# Fitting a nanobody to a bacterial STAS/SEC14 domain

The target is a STAS/SEC14 domain-containing protein from a Betaproteobacteria bacterium. The nanobody's site on it consists of two helical stretches and nearby loop residues.

Target sequence: MLHFDIEPRRGYLYVTVTGELSIADAEKALLEMLGVAARERQPRILVDCSRLQGEWNPDDRYAVGTFLAAQVERMASQFPQTPRIAVYAIAPLMDPNRYFQTVATNRGAQVRSSDSLQELLSWLGV

Starting nanobody: QVQLQESGGGLVQAGGSLRLSCTTSGLTEKVSDFSWFRQAPGEEREFVGAIFKDGDFADYADSVKGRFTISRDNAKNTFYLQMNSLKTEDTAVYYCAAIIKRYFQVHGPIFYWGQGTQVTVSS

One stretch of the target carries Pro58, Asp59, Tyr62, Ala63 and Thr66, and the other carries Tyr99, Thr102, Val103, Asn106 and Arg107. Its Glu55 and Asn97 lie in loops. Numbering runs sequentially along each chain, with no antibody scheme.

Every structure and every effect on binding here is computed, not measured. Each variant is compared with its parent, the best design so far.

## The CDR loops around target Tyr62

In the modelled complex, the P109W/F111Y variant binds far less favorably than the parent. In the binder's CDR3, Pro109 rests against target Tyr62, while Phe111 nestles among target Pro58, Asp59, Tyr62 and Tyr99. Both replacements add bulk and may crowd this patch, though the variant has no reliable pose to confirm it.

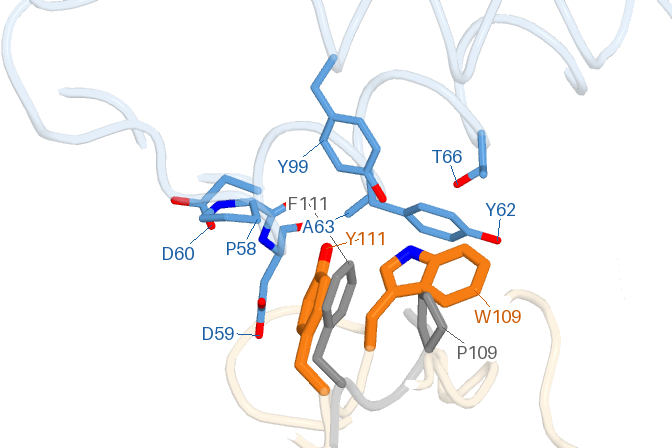
F111Y and P109W overlaid on the parent's pose near target Pro58, Asp59, Tyr62 and Tyr99, with old side chains gray, new ones orange and target residues blue. Each close-up shows one of several predicted models, with close polar atoms joined by dashes; some don't hold up in repeat predictions, and the text doesn't count them.

The D59N/I99T/P109E variant is predicted to bind much less strongly. Binder Asp59, in CDR2, touches target Thr102 and hydrogen-bonds to Asn106, and asparagine keeps its shape without its charge. The CDR3 mutations put polar groups where Ile99 and Pro109 meet target Tyr62, possibly depriving that ring of nonpolar cover.

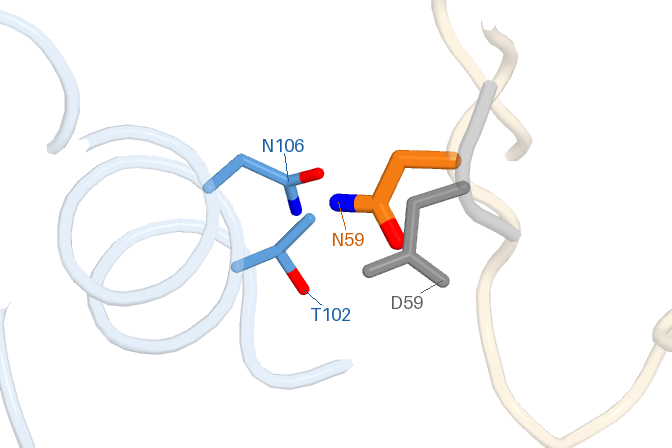
Binder D59N overlaid on the parent's pose beside target Thr102 and Asn106.

After D33A, S35A and F52T, the binder is expected to bind far more loosely. Its Asp33, in CDR1, lies against target Tyr62, hydrogen-bonds to it and forms a salt bridge with target Arg107. Alanine can make neither polar interaction. The binder also loses the Ser35 hydroxyl near target Tyr99 and the Phe52 ring against target Asn106, so several losses may add up.

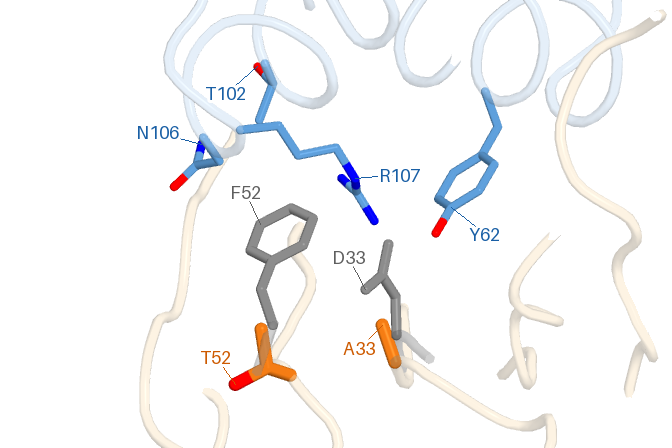
D33A and F52T overlaid on the parent's pose with target Tyr62, Thr102, Asn106 and Arg107.

Together, H107Y, P109Y and F111P push predicted binding sharply downward. Binder His107 has no lasting contact to lose, but Pro109 and Phe111 both meet target Tyr62. Proline at 111 removes a broad aromatic surface and restricts the backbone, either of which could unsettle CDR3.

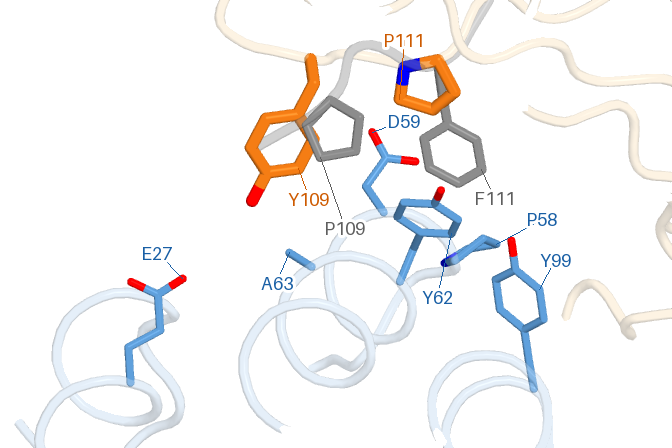
P109Y and F111P overlaid on the parent's pose near target Pro58, Asp59, Tyr62 and Tyr99.

The S32P/P109I variant is computed to bind far less favorably than the parent. Binder Ser32 hydrogen-bonds to target Tyr62, and proline has neither a hydroxyl nor a backbone NH to offer. Isoleucine keeps binder position 109 nonpolar but changes its shape. Without a dependable pose, the cause stays open.

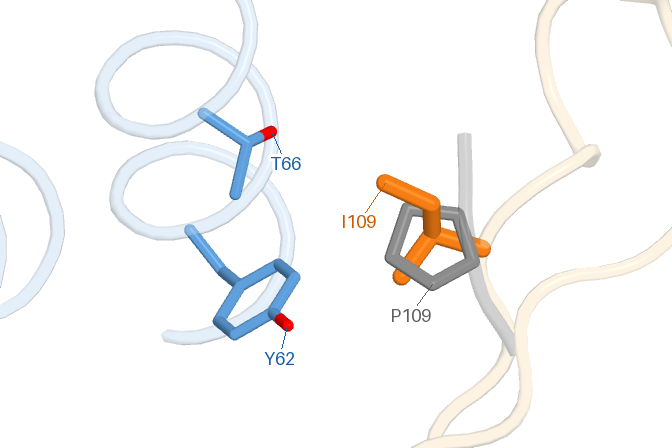
P109I overlaid on the parent's pose beside target Tyr62 and Thr66.

## CDR2 and its neighbors along target Asn106 and Arg107

The D33L/F57Y variant is predicted to bind much more weakly. Leucine is branched like the binder's Asp33, but cannot hydrogen-bond to target Tyr62 or pair with Arg107. That seems a likelier cause than the hydroxyl added to binder Phe57, which only grazes target Asn106, although the effects are not separated.

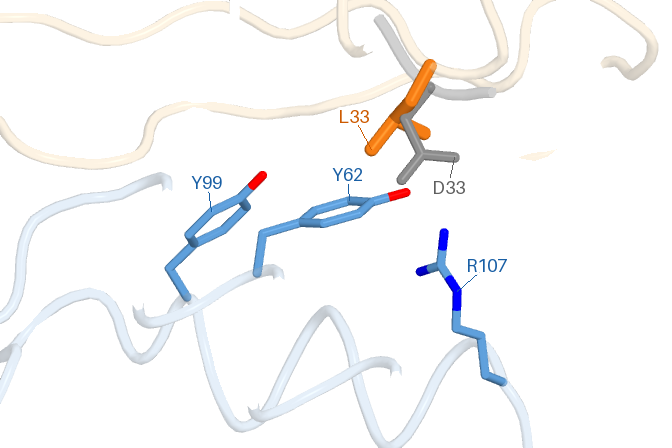
D33L overlaid on the parent's pose among target Tyr62, Tyr99 and Arg107.

With F57V and F111V, the binder is expected to hold on far more loosely. Both mutations trade a ring for a short, branched side chain. Binder Phe57 is peripheral, but Phe111 spans both helical stretches of the target, and valine may leave a gap there with no polar bond to compensate.

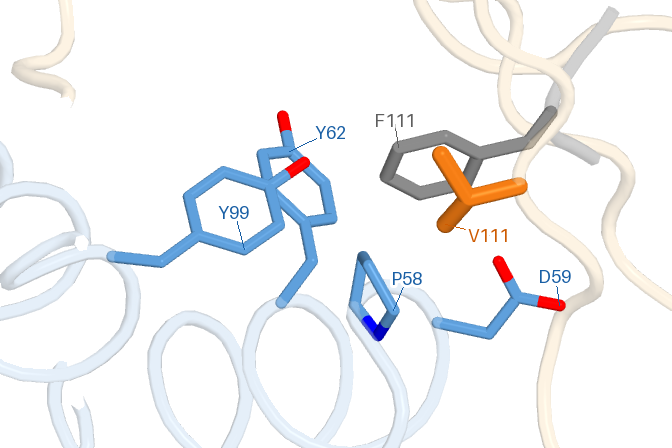
F111V beside target Pro58, Asp59, Tyr62 and Tyr99.

F52I and D59T send predicted binding steeply downward. In the parent's CDR2, Phe52 leans on target Asn106 while Asp59 hydrogen-bonds to it. Isoleucine lacks the flat face and threonine the carboxylate, so the loop may lose its hold on this helix. The starting design remains the parent.

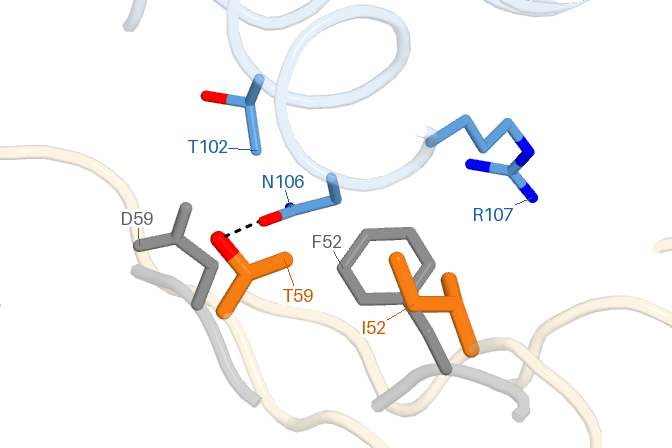
Binder D59T and F52I with target Thr102, Asn106 and Arg107.

## CDR3 along target Asp59 to Phe67

In the modelled complex, the V106G/H107Y/P109F variant binds far more favorably than the parent. Binder Phe109 keeps proline's contact with target Tyr62 and extends to Thr66. Binder Tyr107 reaches target Phe67, whereas histidine had no stable partner. Position 106 makes no lasting contact before or after, though glycine may help the loop settle.

Wider nonpolar coverage of the helix is a plausible explanation. Yet earlier variants with rings at 109, one also carrying H107Y, fared badly, perhaps because they changed Phe111 too. All three mutations carry forward.

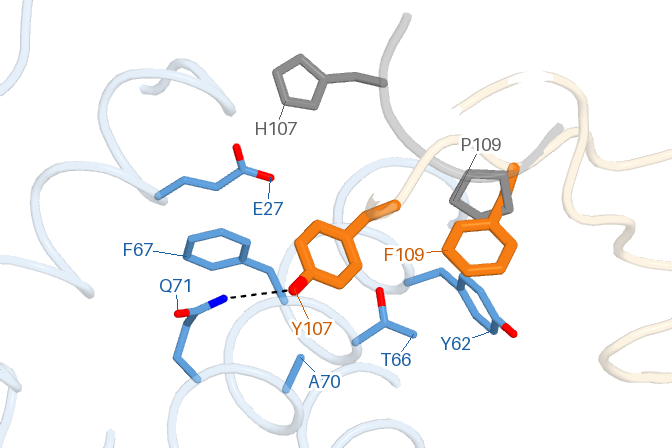
P109F and H107Y near target Tyr62, Thr66 and Phe67.

The D59F/I99M variant is predicted to bind much less strongly than this new parent. A phenylalanine side chain at binder position 59 cannot hydrogen-bond to target Asn106 and needs more room beside Thr102. Methionine is more flexible than binder Ile99 and may sit less firmly on target Tyr62.

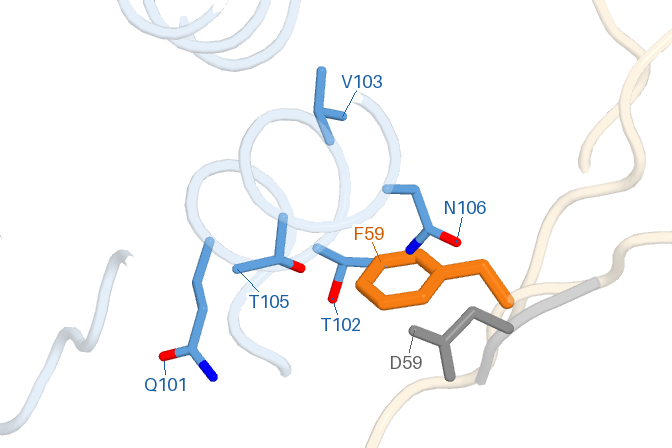
Binder D59F overlaid on the parent's pose near target Thr102, Val103 and Asn106.

After I99Y and F111S, the binder is predicted to bind tighter. Its new Tyr99 still lies against target Tyr62 and adds hydrogen bonds to the target's Asp59 and Tyr99. Binder Ser111 gives up phenylalanine's broad packing for a hydrogen bond to target Asp59. Elsewhere, binder Trp113 and Ser35 gain hydrogen bonds to target Asp59 and Tyr99 respectively, while binder Ser32 loses its bond to target Tyr62.

The mutations may be complementary, with a ring arriving as another leaves and both hydroxyls suiting the target's carboxylate. That could explain why Phe111 is replaceable here. Both are kept.

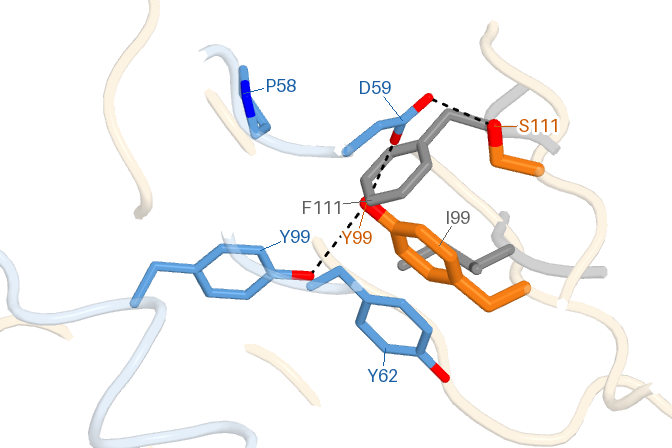
Binder I99Y and F111S with target Pro58, Asp59, Tyr62 and Tyr99.

K101G and S111G push expected binding far downward. Removing binder Lys101 should ease repulsion from target Arg107, but removing the Ser111 side chain probably costs the hydrogen bond to target Asp59. The added glycines may also leave CDR3 too floppy.

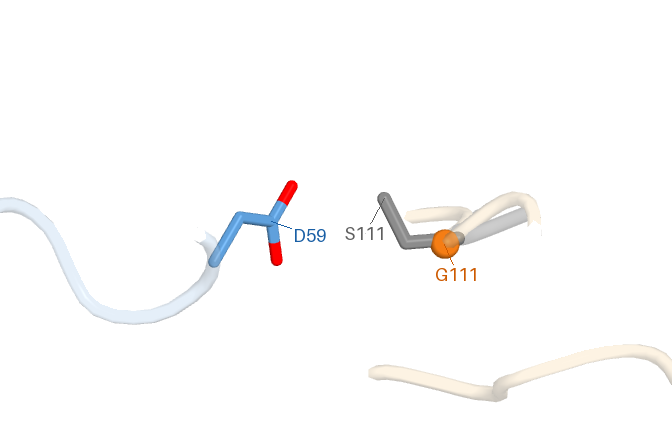
S111G overlaid on the parent's pose beside target Asp59.

The F104R/I110K variant is modelled as binding far less favorably than the parent. Neither of the original CDR3 residues touches the target consistently, so the contacts do not explain this result. These nonpolar side chains might instead support the loop's own shape.

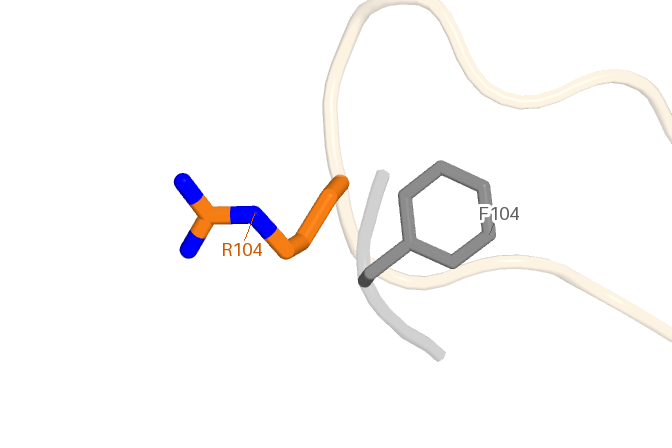
F104R overlaid on the parent's pose, with no target residue near enough to draw.

## Between target Thr66 and Arg107

The F57S/K101L variant is predicted to bind more strongly. Binder Ser57 hydrogen-bonds to target Asn106, which phenylalanine only brushed. Binder Leu101 removes a positive charge near target Arg107 and settles against target Tyr62 and Thr66.

Binder Lys53 also comes to rest on target Arg107, although hydrogen bonds disappear between binder Ser32 and that arginine, and between the two chains' Tyr99 residues. Either mutation could account for the gain, and both join the parent.

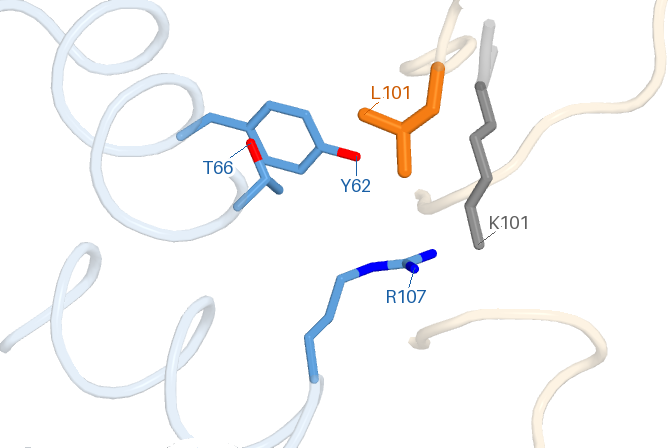
K101L among target Tyr62, Thr66 and Arg107.

After Y99W and L101V, the binder is expected to bind far more loosely. Tryptophan is bulkier than binder Tyr99 and lacks its hydroxyl, a natural partner for target Asp59. Valine is shorter than binder Leu101 and may fall short of target Tyr62 and Thr66. The variant cannot be placed reliably, so both ideas are inferences.

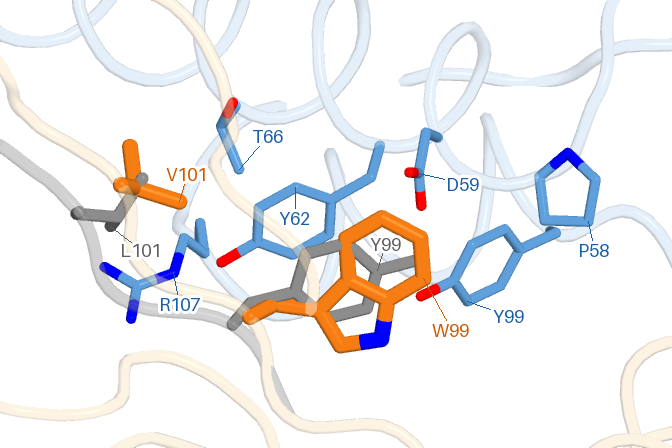
Binder Y99W and L101V overlaid on the parent's pose near target Asp59, Tyr62 and Thr66.

Together, S32K, D59Y and Y107G drive predicted binding sharply down. In this parent, binder Ser32 only skims target Arg107, and binder Tyr107 no longer holds a consistent contact. Lysine at 32 could repel the arginine, tyrosine at 59 could disrupt the hydrogen bond to target Asn106, and glycine could slacken CDR3.

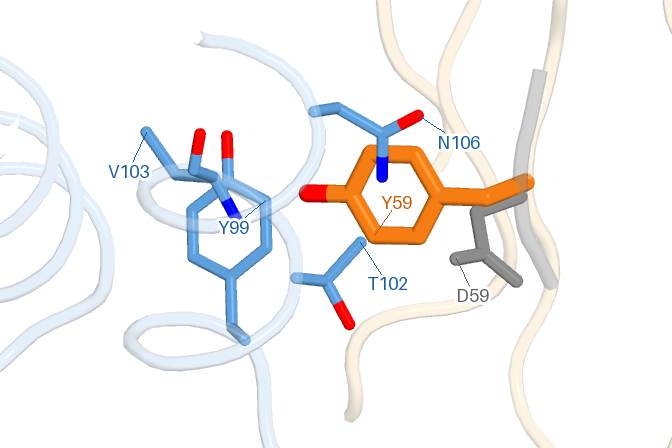
Binder D59Y overlaid on the parent's pose near target Tyr99, Thr102, Val103 and Asn106.

In the modelled complex, the L101D/F109V variant binds less favorably than the parent. Binder Asp101 gains a salt bridge to target Arg107 but gives up leucine's packing against Tyr62 and Thr66. Binder Val109 still touches target Tyr62 and Ala63 but no longer Asp59, and binder Lys53 leaves target Arg107. The new charge pair apparently does not repay the lost packing.

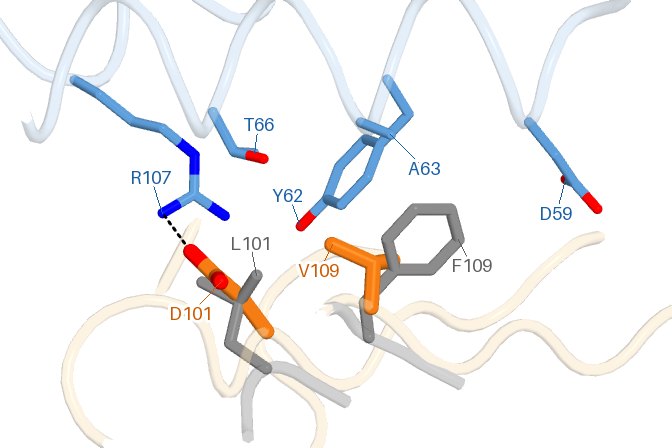
L101D and F109V with target Asp59, Tyr62, Ala63, Thr66 and Arg107.

The D33W/A58L variant is predicted to bind much less strongly. Tryptophan puts a large, neutral ring where binder Asp33 links target Tyr62 and Arg107, forfeiting the salt bridge. Binder Ala58 lies at the fringe of target Asn106, where leucine may add crowding.

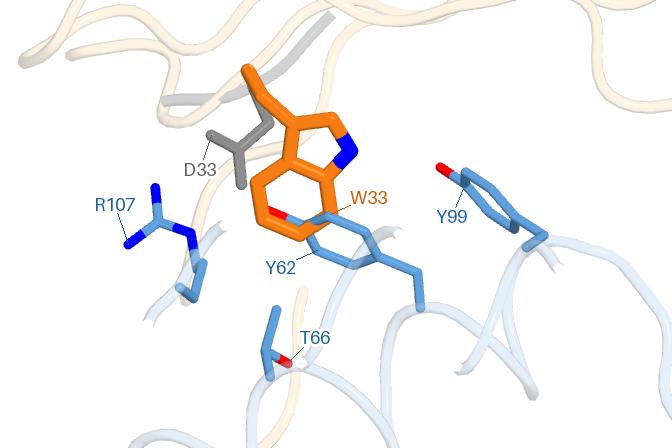
D33W overlaid on the parent's pose among target Tyr62, Thr66, Tyr99 and Arg107.

## The whole interface

The best design carries F57S, I99Y, K101L, V106G, H107Y, P109F and F111S. It is predicted to bind far better than the starting nanobody, and its interface is modelled with confidence.

Final nanobody: QVQLQESGGGLVQAGGSLRLSCTTSGLTEKVSDFSWFRQAPGEEREFVGAIFKDGDSADYADSVKGRFTISRDNAKNTFYLQMNSLKTEDTAVYYCAAYILRYFQGYGFISYWGQGTQVTVSS

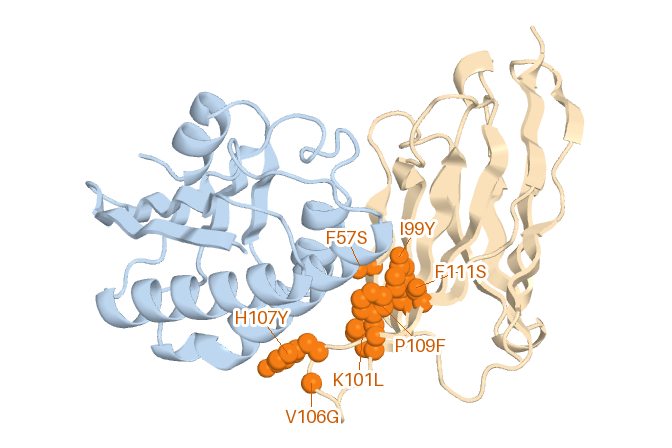
The final complex, with the target pale blue, the binder pale orange and the mutated side chains as orange spheres.

Every variant combines mutations, so the preferences of single positions are inferred. The predictions favor surrounding target Tyr62 with aromatic and nonpolar side chains, here the binder's Tyr99, Leu101 and Phe109. They also favor hydrogen-bond donors around target Asp59, supplied by binder Tyr99, Ser111 and Trp113.

On the other helix, they favor keeping binder Asp33 paired with target Arg107, and meeting target Asn106 with the binder's aromatic Phe52 and small, polar Ser57 and Asp59. The binder's framework rings Phe37 and Phe47 cover target Tyr99, though no variant tests them.

The predictions argue against replacing binder Asp33, Phe52 or Asp59, since every variant that does so fares much worse. They also suggest avoiding a shorter side chain than leucine at binder position 101, positive charges at 104 and 110 together, and removal of the ring at 111 without compensation such as the Tyr99 and Ser111 pair.